# Designing a minibinder for a bacterial MnmC-like methyltransferase domain

How do you grip a surface that is both greasy and acidic? This site, on a bacterial MnmC-like methyltransferase domain-containing protein, has a loop rich in proline and leucine, with glutamates on the neighboring helices and strands. A binder has to cover the nonpolar parts without burying charges that lack a partner.

Target: MASKPVLTEDGSVTRFHPEYEEHYHSMCGAHKEALKRFVEPCRLIEVALQKGAIRFLDVGFGLGVNLGIALHELQSRAPKVSIEVVSLEKELLSLSDLRPHIASLPGKETSTLLEQLVVEGEVSNTGLKMELIQGDALEQVPLLPGEFDAIFLDPFSPKKNPEPWQAHFLGALWEVSSKGGILSTYSAAASVRMSLMRAGWEIGLGPRVGRKSSGTLASKGSVDPPLPALDPKQRRSLEKRLTE

Starting binder, 94 residues: MSRMRKIRRKVRRALLLFAGNLLKGKYGYTGEYLKAMRKMAKFIEGYDWSKIKTEEDAIEFAREVAKVLKENYGVDKEEDVEKVIEEIREIFKE

Co-folded model of the target and the binder:
Amino acid sequence: MASKPVLTEDGSVTRFHPEYEEHYHSMCGAHKEALKRFVEPCRLIEVALQKGAIRFLDVGFGLGVNLGIALHELQSRAPKVSIEVVSLEKELLSLSDLRPHIASLPGKETSTLLEQLVVEGEVSNTGLKMELIQGDALEQVPLLPGEFDAIFLDPFSPKKNPEPWQAHFLGALWEVSSKGGILSTYSAAASVRMSLMRAGWEIGLGPRVGRKSSGTLASKGSVDPPLPALDPKQRRSLEKRLTE
Amino acid sequence: MSRMRKIRRKVRRALLLFAGNLLKGKYGYTGEYLKAMRKMAKFIEGYDWSKIKTEEDAIEFAREVAKVLKENYGVDKEEDVEKVIEEIREIFKE
């Protein structure tokens, strides 16, 4: 197979090697998705700069990409802000399985911190506190002290893991959210949006990332600027179902 | 990371789960459980953890957590108190 330069959607240039460049393209796409699905819609950098501190909840550590990109962006763009994160994962992959994905993250400091987090379950440095909790998010979220300014809700498919979408669980997430805190999820399913509304969240339209449908944003109370509006027909349909 | 910091983290998590299980047993997964657990989580997190230097210190605090649960929520299962105390002893052996 021939090696050719390829320009990615984020403007970077890469060299295509069959096995490694395909994984690199996938990781670069996942990095862009972390930015556009979670970091930007949750207004993570803006809130961090406004408050001088940020505390966020990562539901579904997965490959560590969402957390890693968020950490890199905060440390790069808000370097004087105190950072706290709690990450939840039911079935944490081994370090050997995670290492290629962690190594792909921007910045060696970020990769080192995430490896420490996976190995030790926590990181505690000046201006940085991270905790990785292995367990069922349904059981763990109510136990979490304090409040979160942002929630990344990235479990596997709702059809394969229906518990994360239950209104009770989304209510527990609402309880641990700061006033004005924003939750983001890739799901645009009516059942997920209904469960968020029943749990007390104010919902909005999530961004369309790549070829995927738009997701959902949710806030604890009003935010400024407002969340992007749902299509009015979709909102009326959801509101009608809430009264039934 | 120091050994005592790891021990305190494990003890804190054990006490949070202990409180959560008792409150869940009484209230189920309801708004009442969530409100009660928020208060207990704040109590446990807000404790001066630097006071936990020995196994006995941690057991004493576990008994205080049990007392707060009993007095404020009427949950008092001695078997569960003994279980969390045994877990604390195991944590200190590591």
């Amino acid at each position: 197979m021939a090696s050719k330069p390829v320009l990615t959607e984020d403007g970077s240039v890469t060299r295509f090697h069959p096995e490694y460049e395909e994984h690199y393209h996938s990781m670069c796409g996942a990095h862009k998705e972390a930015l556009k699905r979670f970091v930007e819609p949750c207004r993570l950098i803006e809130v961090a700069l406004q408050k001088g501190a940020i505390r966020f909840l990562d539901v579904g550590f997965g490959l560590g990409v969402n957390l890693g990109i968020a950490l890199h962006e905060l440390q790069s763009r808000a370097p004087k802000v105190s950072i706290e994160v709690v990450s939840l994962e039911k079935e944490l992959l081994s370090l050997s399985d995670l290492r290629p994905h962690i190594a792909s993250l921007p910045g060696k400091e970020t990769s080192t911190l995430l490896e420490q987090l996976v190995v030790e379950g926590e990181v505690s440095n000046t201006g940085l506190k991270m905790e990785l909790i292995q367990g069922d998010a349904l059981e763990q979220v109510p136990l979490l002290p304090g409040e979160f300014d942002a929630i990344f809700l990235d479990p596997f498919s709702p059809k394969k893991n229906p518990e994360p979408w239950q209104a009770h669980f989304l209510g527990a997430l609402w309880e641990v959210s700061s006033k004005g805190g924003i939750l983001s999820t890739y799901s645009a399913a009516a059942s997920v949006r209904m469960s968020l509304m029943r749990a007390g969240w104010e919902i909005g339209l999530g961004p369309r990332v790549g070829r995927k449908s738009s997701g959902t944003l949710a806030s604890k109370g009003s935010v400024d600027p407002p969340l992007p509006a749902l299509d009015p027909k979709q909102r009326r349909s959801l509101e009608k179902r809430l009264t039934e | 990371m120091s050994r005592m910091r790891k021990i305190r983290r494990k003890v804190r998590r054990a006490l949070l789960l202990f409180a959560g299980n008792l409150l869940k047993g009484k209230y189920g997964y309801t708004g009442e459980y969530l409100k009660a657990m928020r208060k207990m989580a704040k109590f446990i997190e807000g404790y001066d953890w630097s006071k936990i230097k020995t196994e006995e210190d941690a057991i004493e605090f576990a008994r205080e957590v049990a007392k707060v649960l009993k007095e404020n929520y009427g949950v008092d299962k001695e078997e569960d108190v003994e279980k969390v105390i045994e877990e604390i002893r195991e944590i200190f052996k590591e």

All structures and outcomes here are computed rather than measured, so they may be mistaken. Each round makes replacements in the best design so far and is judged against it. Replaced residues always belong to the binder, and the partners they touch belong to the target.

## Round 1: arginine 5 to tyrosine, leucine 34 to serine

Arg5, on the binder's first helix, grazes Glu122 and Ser124. Leu34, on its second, rests against Pro142, Ala172 and Glu175. The pair is predicted to be very damaging, and no reliable binding pose emerges. Serine is probably too small and polar to cover Leu34's patch, though the tyrosine could share the blame.

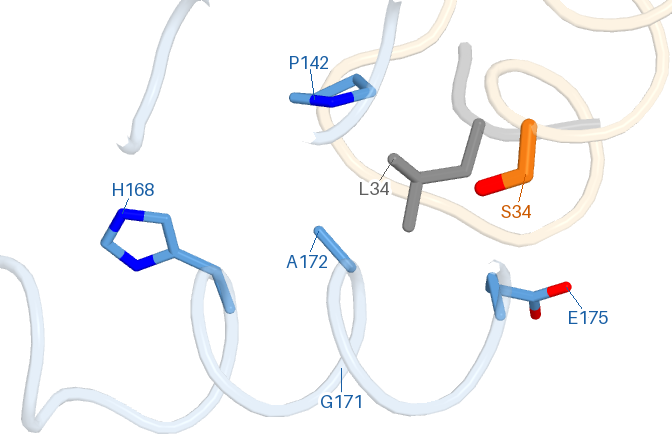
Leucine 34 to serine near Pro142, Ala172 and Glu175, with the old side chain gray, the new one orange and target residues blue. In every panel, a dashed line is a polar contact in that particular model; only those that persist from model to model count as bonds in the text.

## Round 2: lysine 24 to tyrosine, glutamate 45 to phenylalanine

Lys24, on the first helix, forms a salt bridge with Glu139, while Glu45, on the second, lies against Pro145. Computed binding drops sharply, leaving the binder's placement uncertain. Tyrosine cannot supply lysine's charge, and phenylalanine may crowd the proline.

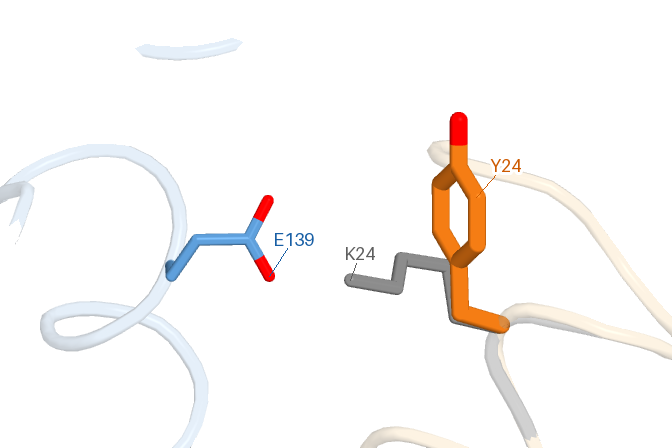
Lysine 24 to tyrosine beside Glu139, overlaid on the earlier pose.

## Round 3: lysine 42 to tyrosine

Lys42 sits on the second helix with no lasting target contact. This variant is predicted to bind more tightly and becomes the best design so far. Tyr42 settles against Gly146, plausibly because a glycine leaves backbone exposed for a flat ring to cover.

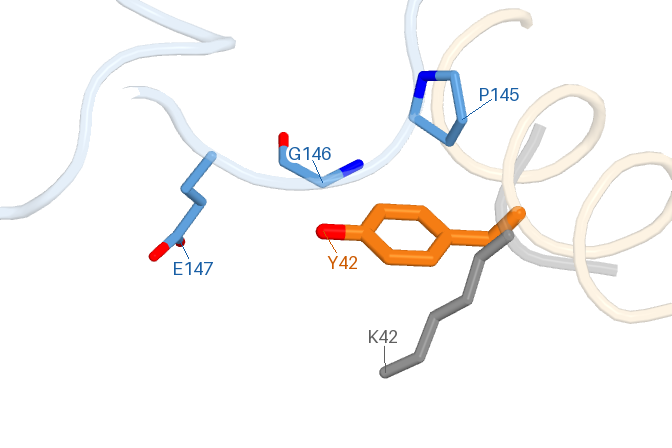
Lysine 42 to tyrosine near Pro145, Gly146 and Glu147.

## Round 4: asparagine 21 to glutamine, lysine 24 to arginine

In the current model, both first-helix residues only brush Glu139. The replacements are expected to reduce affinity greatly. Gln21 finds no stable partner, yet Arg24 makes a salt bridge with Glu139, so the contacts do not explain a loss this large.

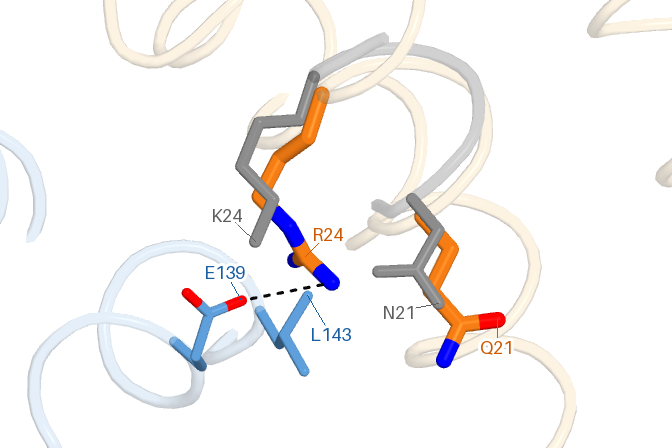
Asparagine 21 to glutamine and lysine 24 to arginine, with Glu139 and Leu143.

## Round 5: lysine 24 to glutamine, leucine 34 to asparagine

Lys24 lightly touches Glu139, and Leu34 covers Pro142 and Ala172. The design is predicted to bind far worse, with no dependable pose. Losing a charge near the glutamate or putting an amide on a nonpolar patch could each be responsible.

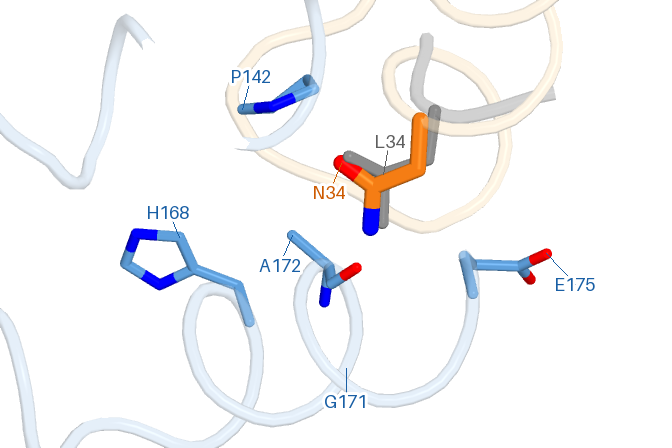
Leucine 34 to asparagine near Pro142, His168 and Ala172.

## Round 6: alanine 41 to isoleucine, glutamate 45 to glutamine

These residues, a helical turn apart, both lean on Pro145. Computed binding falls steeply, and the complex cannot be modelled with confidence. Branched isoleucine may not fit where alanine does, although its effect cannot be separated from the glutamine's.

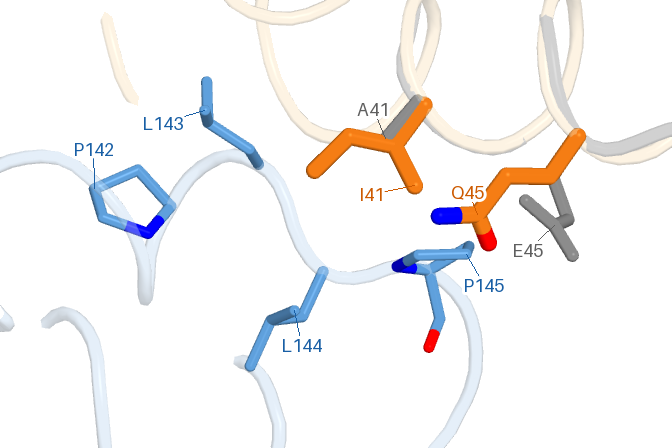
Alanine 41 to isoleucine and glutamate 45 to glutamine by the Pro142–Pro145 stretch, overlaid on the earlier pose.

## Round 7: aspartate 80 to glutamate

Asp80, on the fourth helix, makes no regular contact with the target. The replacement is expected to enhance affinity and is kept. Glu80 also stays clear of the target, but the Lys24 salt bridge with Glu139 returns. Glutamate suits helices better than aspartate, so it may help indirectly by steadying the binder.

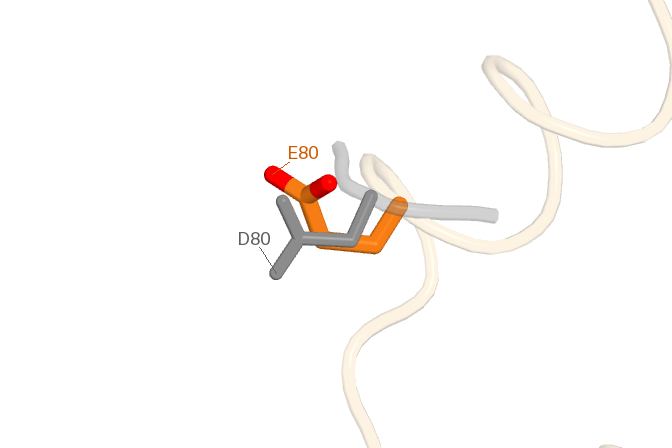
Aspartate 80 to glutamate, with no target residue close enough to draw.

## Round 8: arginine 38 to tyrosine

From the second helix, Arg38 hydrogen bonds to the Gly146 backbone and lies along Glu175 and Val176. Tyrosine is predicted to be highly damaging, and yields no trustworthy pose. A rigid ring probably cannot mimic a flexible side chain that reaches the loop backbone while carrying positive charge near a glutamate.

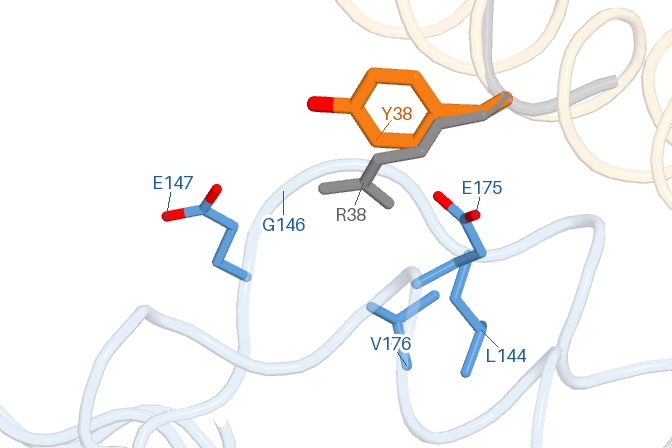
Arginine 38 to tyrosine near Gly146, Glu175 and Val176, overlaid on the earlier pose.

## Round 9: leucine 17 to alanine, tyrosine 29 to serine

Leu17, on the first helix, meets Glu139 and Leu143. Tyr29, in the following loop, touches Leu138, Pro142 and His168 and hydrogen bonds to the Leu138 backbone. The variant is predicted to bind much more weakly, without a convincing pose. Shrinking both side chains likely strips away too much nonpolar surface.

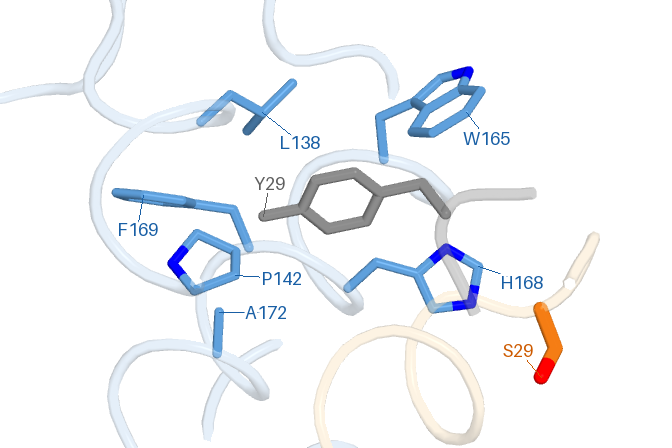
Tyrosine 29 to serine near Leu138, Pro142 and His168, overlaid on the earlier pose.

## Round 10: methionine 37 to alanine, valine 75 to isoleucine

Met37, on the second helix, presses on Pro142 and Leu143, while loop residue Val75 has no consistent partner. Computed binding goes up, and both replacements carry forward.

Ala37 keeps only Pro142, and Ile75 stays off the interface. Arg38 gains a hydrogen bond to the Leu144 backbone, and Tyr42 reaches Pro145. Meanwhile, Leu17 leaves Leu143, and Tyr29 loses Pro142 and its bond to Leu138. The smaller alanine may let the helix reseat against the target loop, but Ile75 could contribute too.

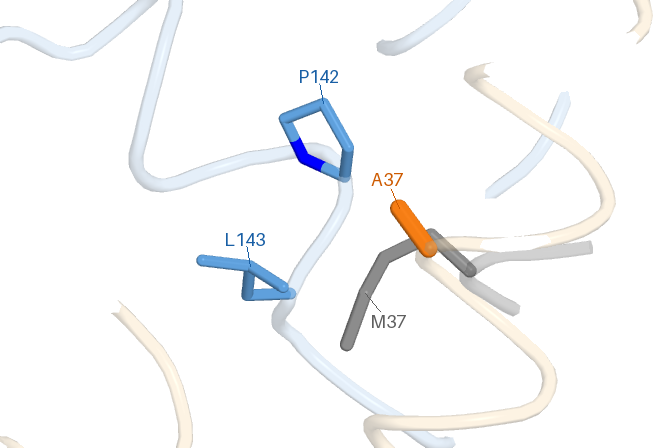
Methionine 37 to alanine beside Pro142 and Leu143.

## Round 11: arginine 9 to glutamine, arginine 38 to glutamine

Arg9, on the first helix, pairs with Glu131, touches Gly121 and Glu122, and hydrogen bonds to the Gly121 and Leu132 backbones. Arg38 bonds to the Leu144 and Gly146 backbones and contacts Pro142, Glu175 and Val176. A large reduction in affinity is expected.

The binder shifts, and Gln9 only skims Glu120 and Gly121. Gln38 still bonds to the loop backbone, at Pro142, Leu144 and Gly146, but loses the packing. This suggests that arginine's length and charge matter at one or both positions.

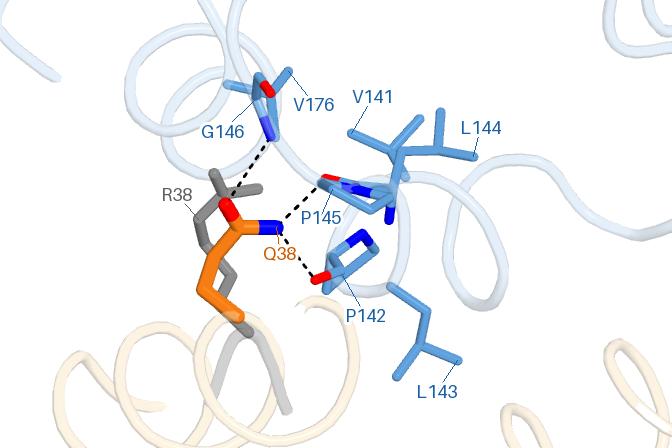
Arginine 38 to glutamine, with Pro142, Leu144, Gly146 and Val176.

## Round 12: glycine 31 to glutamine

Gly31, early in the second helix, has no persistent target contact. Glutamine is predicted to be tolerated, with binding about unchanged, and is not kept. Gln31 grazes Glu175 and the binder's Met1 meets Glu120, while Leu34 and Arg38 lose Glu175. These changes may simply cancel.

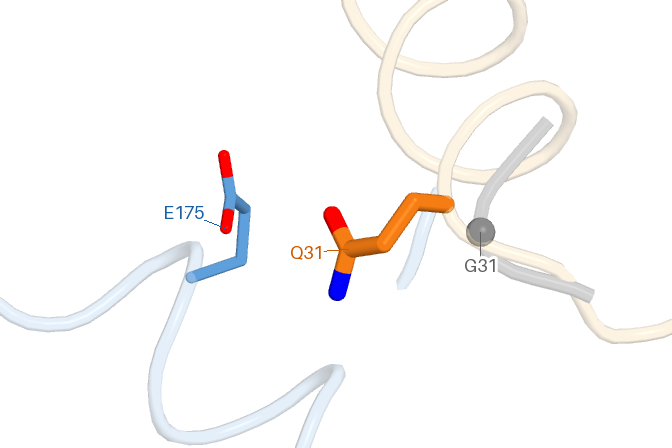
Glycine 31 to glutamine near Glu175.

## Round 13: leucine 34 to tyrosine, arginine 38 to asparagine

Leu34 covers Pro142, Ala172 and Glu175, and Arg38 spans from the target loop to Glu175 and Val176. Computed binding goes down. Tyr34 retains Pro142 and Ala172 and adds hydrogen bonds to His168. Asn38 bonds to the Pro142 and Leu144 backbones but no longer reaches Gly146, Glu175 or Val176. The new bonds apparently do not make up for the lost reach.

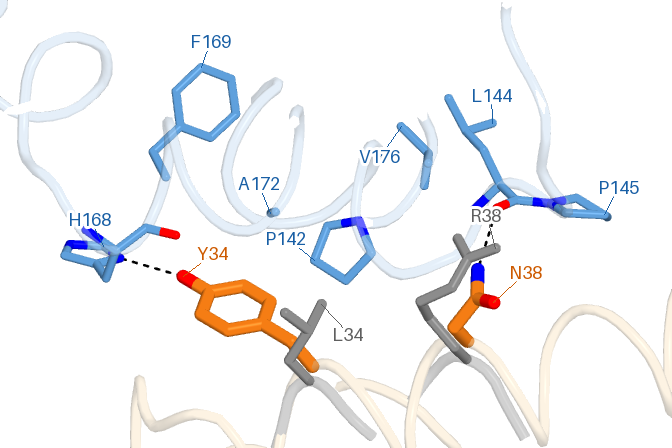
Leucine 34 to tyrosine and arginine 38 to asparagine, with Pro142, Leu144, His168 and Ala172.

## Round 14: arginine 13 to valine

Arg13, on the first helix, lies over Ile133 and hydrogen bonds to Gln140. With valine, the design is predicted to bind far worse and has no well-defined pose. Valine is short, cannot hydrogen bond through its side chain and suits helices poorly, and any of these could matter.

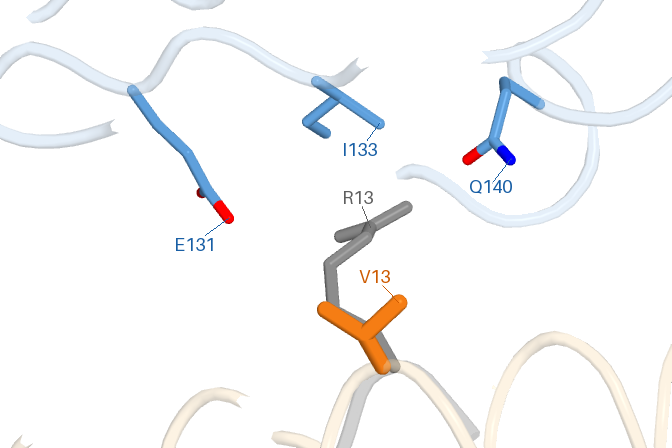
Arginine 13 to valine near Glu131, Ile133 and Gln140.

## Round 15: arginine 13 to glutamine, glutamate 45 to serine

Arg13 still engages Ile133 and Gln140, and Glu45 rests on Pro145. Together, the replacements are predicted to be advantageous, and both are kept. Gln13 makes only glancing contact with Glu131, Ile133 and Gln140, Ser45 holds Pro145, and Arg38 loses Glu175.

The contacts offer no clear reason for the gain. Serine may help by removing negative charge near an acidic target. Arg13's hydrogen bond seems dispensable here, so valine's shape or lack of polarity is the likelier cause of the previous result.

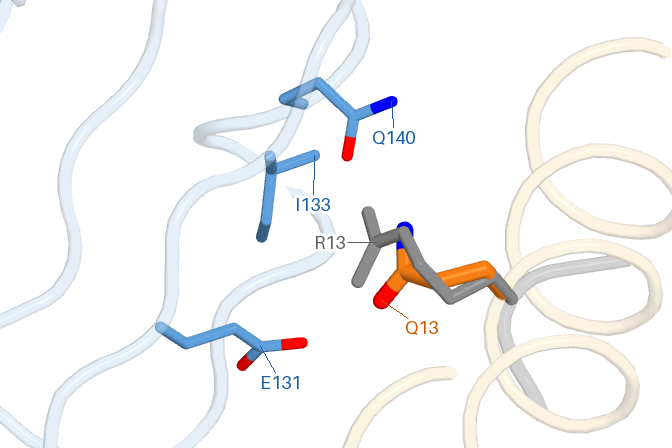
Arginine 13 to glutamine near Glu131, Ile133 and Gln140.

## Round 16: lysine 24 to leucine

Lys24 enters this round paired with Glu139. Leucine is expected to reduce affinity severely. Leu24 finds no lasting contact, and Leu34 trades Glu175 for His168. The lost salt bridge is the likely cause, although round 4 suggests that having one does not guarantee good predicted binding.

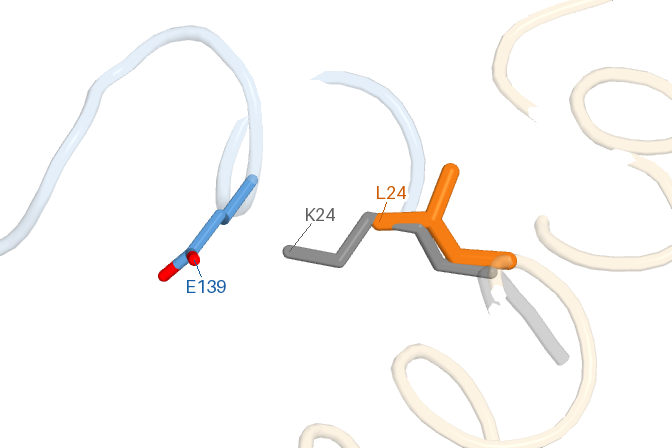
Lysine 24 to leucine beside Glu139.

## What this target wants

The best design overall comes from round 15 and carries Gln13, Ala37, Tyr42, Ser45, Ile75 and Glu80. It is predicted to bind far better than the start, with a confidently modelled interface.

Final binder: MSRMRKIRRKVRQALLLFAGNLLKGKYGYTGEYLKAARKMAYFISGYDWSKIKTEEDAIEFAREVAKVLKENYGIDKEEEVEKVIEEIREIFKE

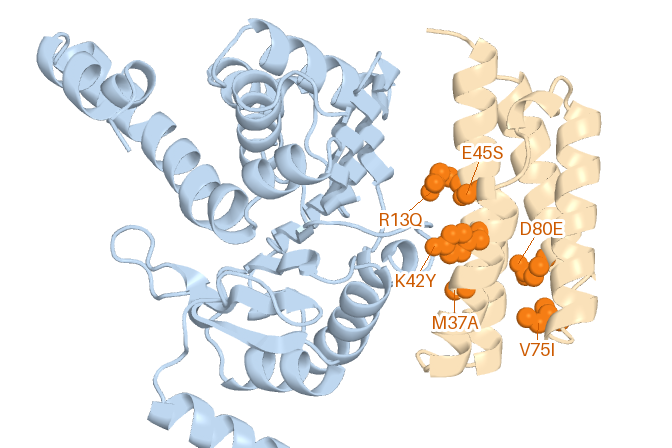
The final complex, with the target pale blue, the binder pale orange and side chains that differ from the start as orange spheres.

The predictions favor positive charge along the binder's first helix. Arg5 pairs with the target's Glu122, Lys6 with Glu120, Arg9 and Arg12 with Glu131, and Lys24 with Glu139. Position 13 can take a neutral glutamine.

Around the target's Pro142 and Leu143, they favor nonpolar cover from the binder's Leu16, Tyr33 and Leu34, with Tyr29 against nearby Leu138 and His168. Small side chains at binder positions 37, 41 and 45 appear to suit the close approach to this loop. Arg38 and Tyr42 hydrogen bond to its backbone, and Tyr42 also covers the target's Pro145.

The clearest things to avoid, each predicted to be damaging alone, are valine at binder position 13, leucine at 24 and tyrosine at 38. On weaker evidence from paired replacements, the predictions also disfavor losing Arg9, shrinking Leu17 and Tyr29, putting small polar residues at 34, and adding bulk at 41 or 45.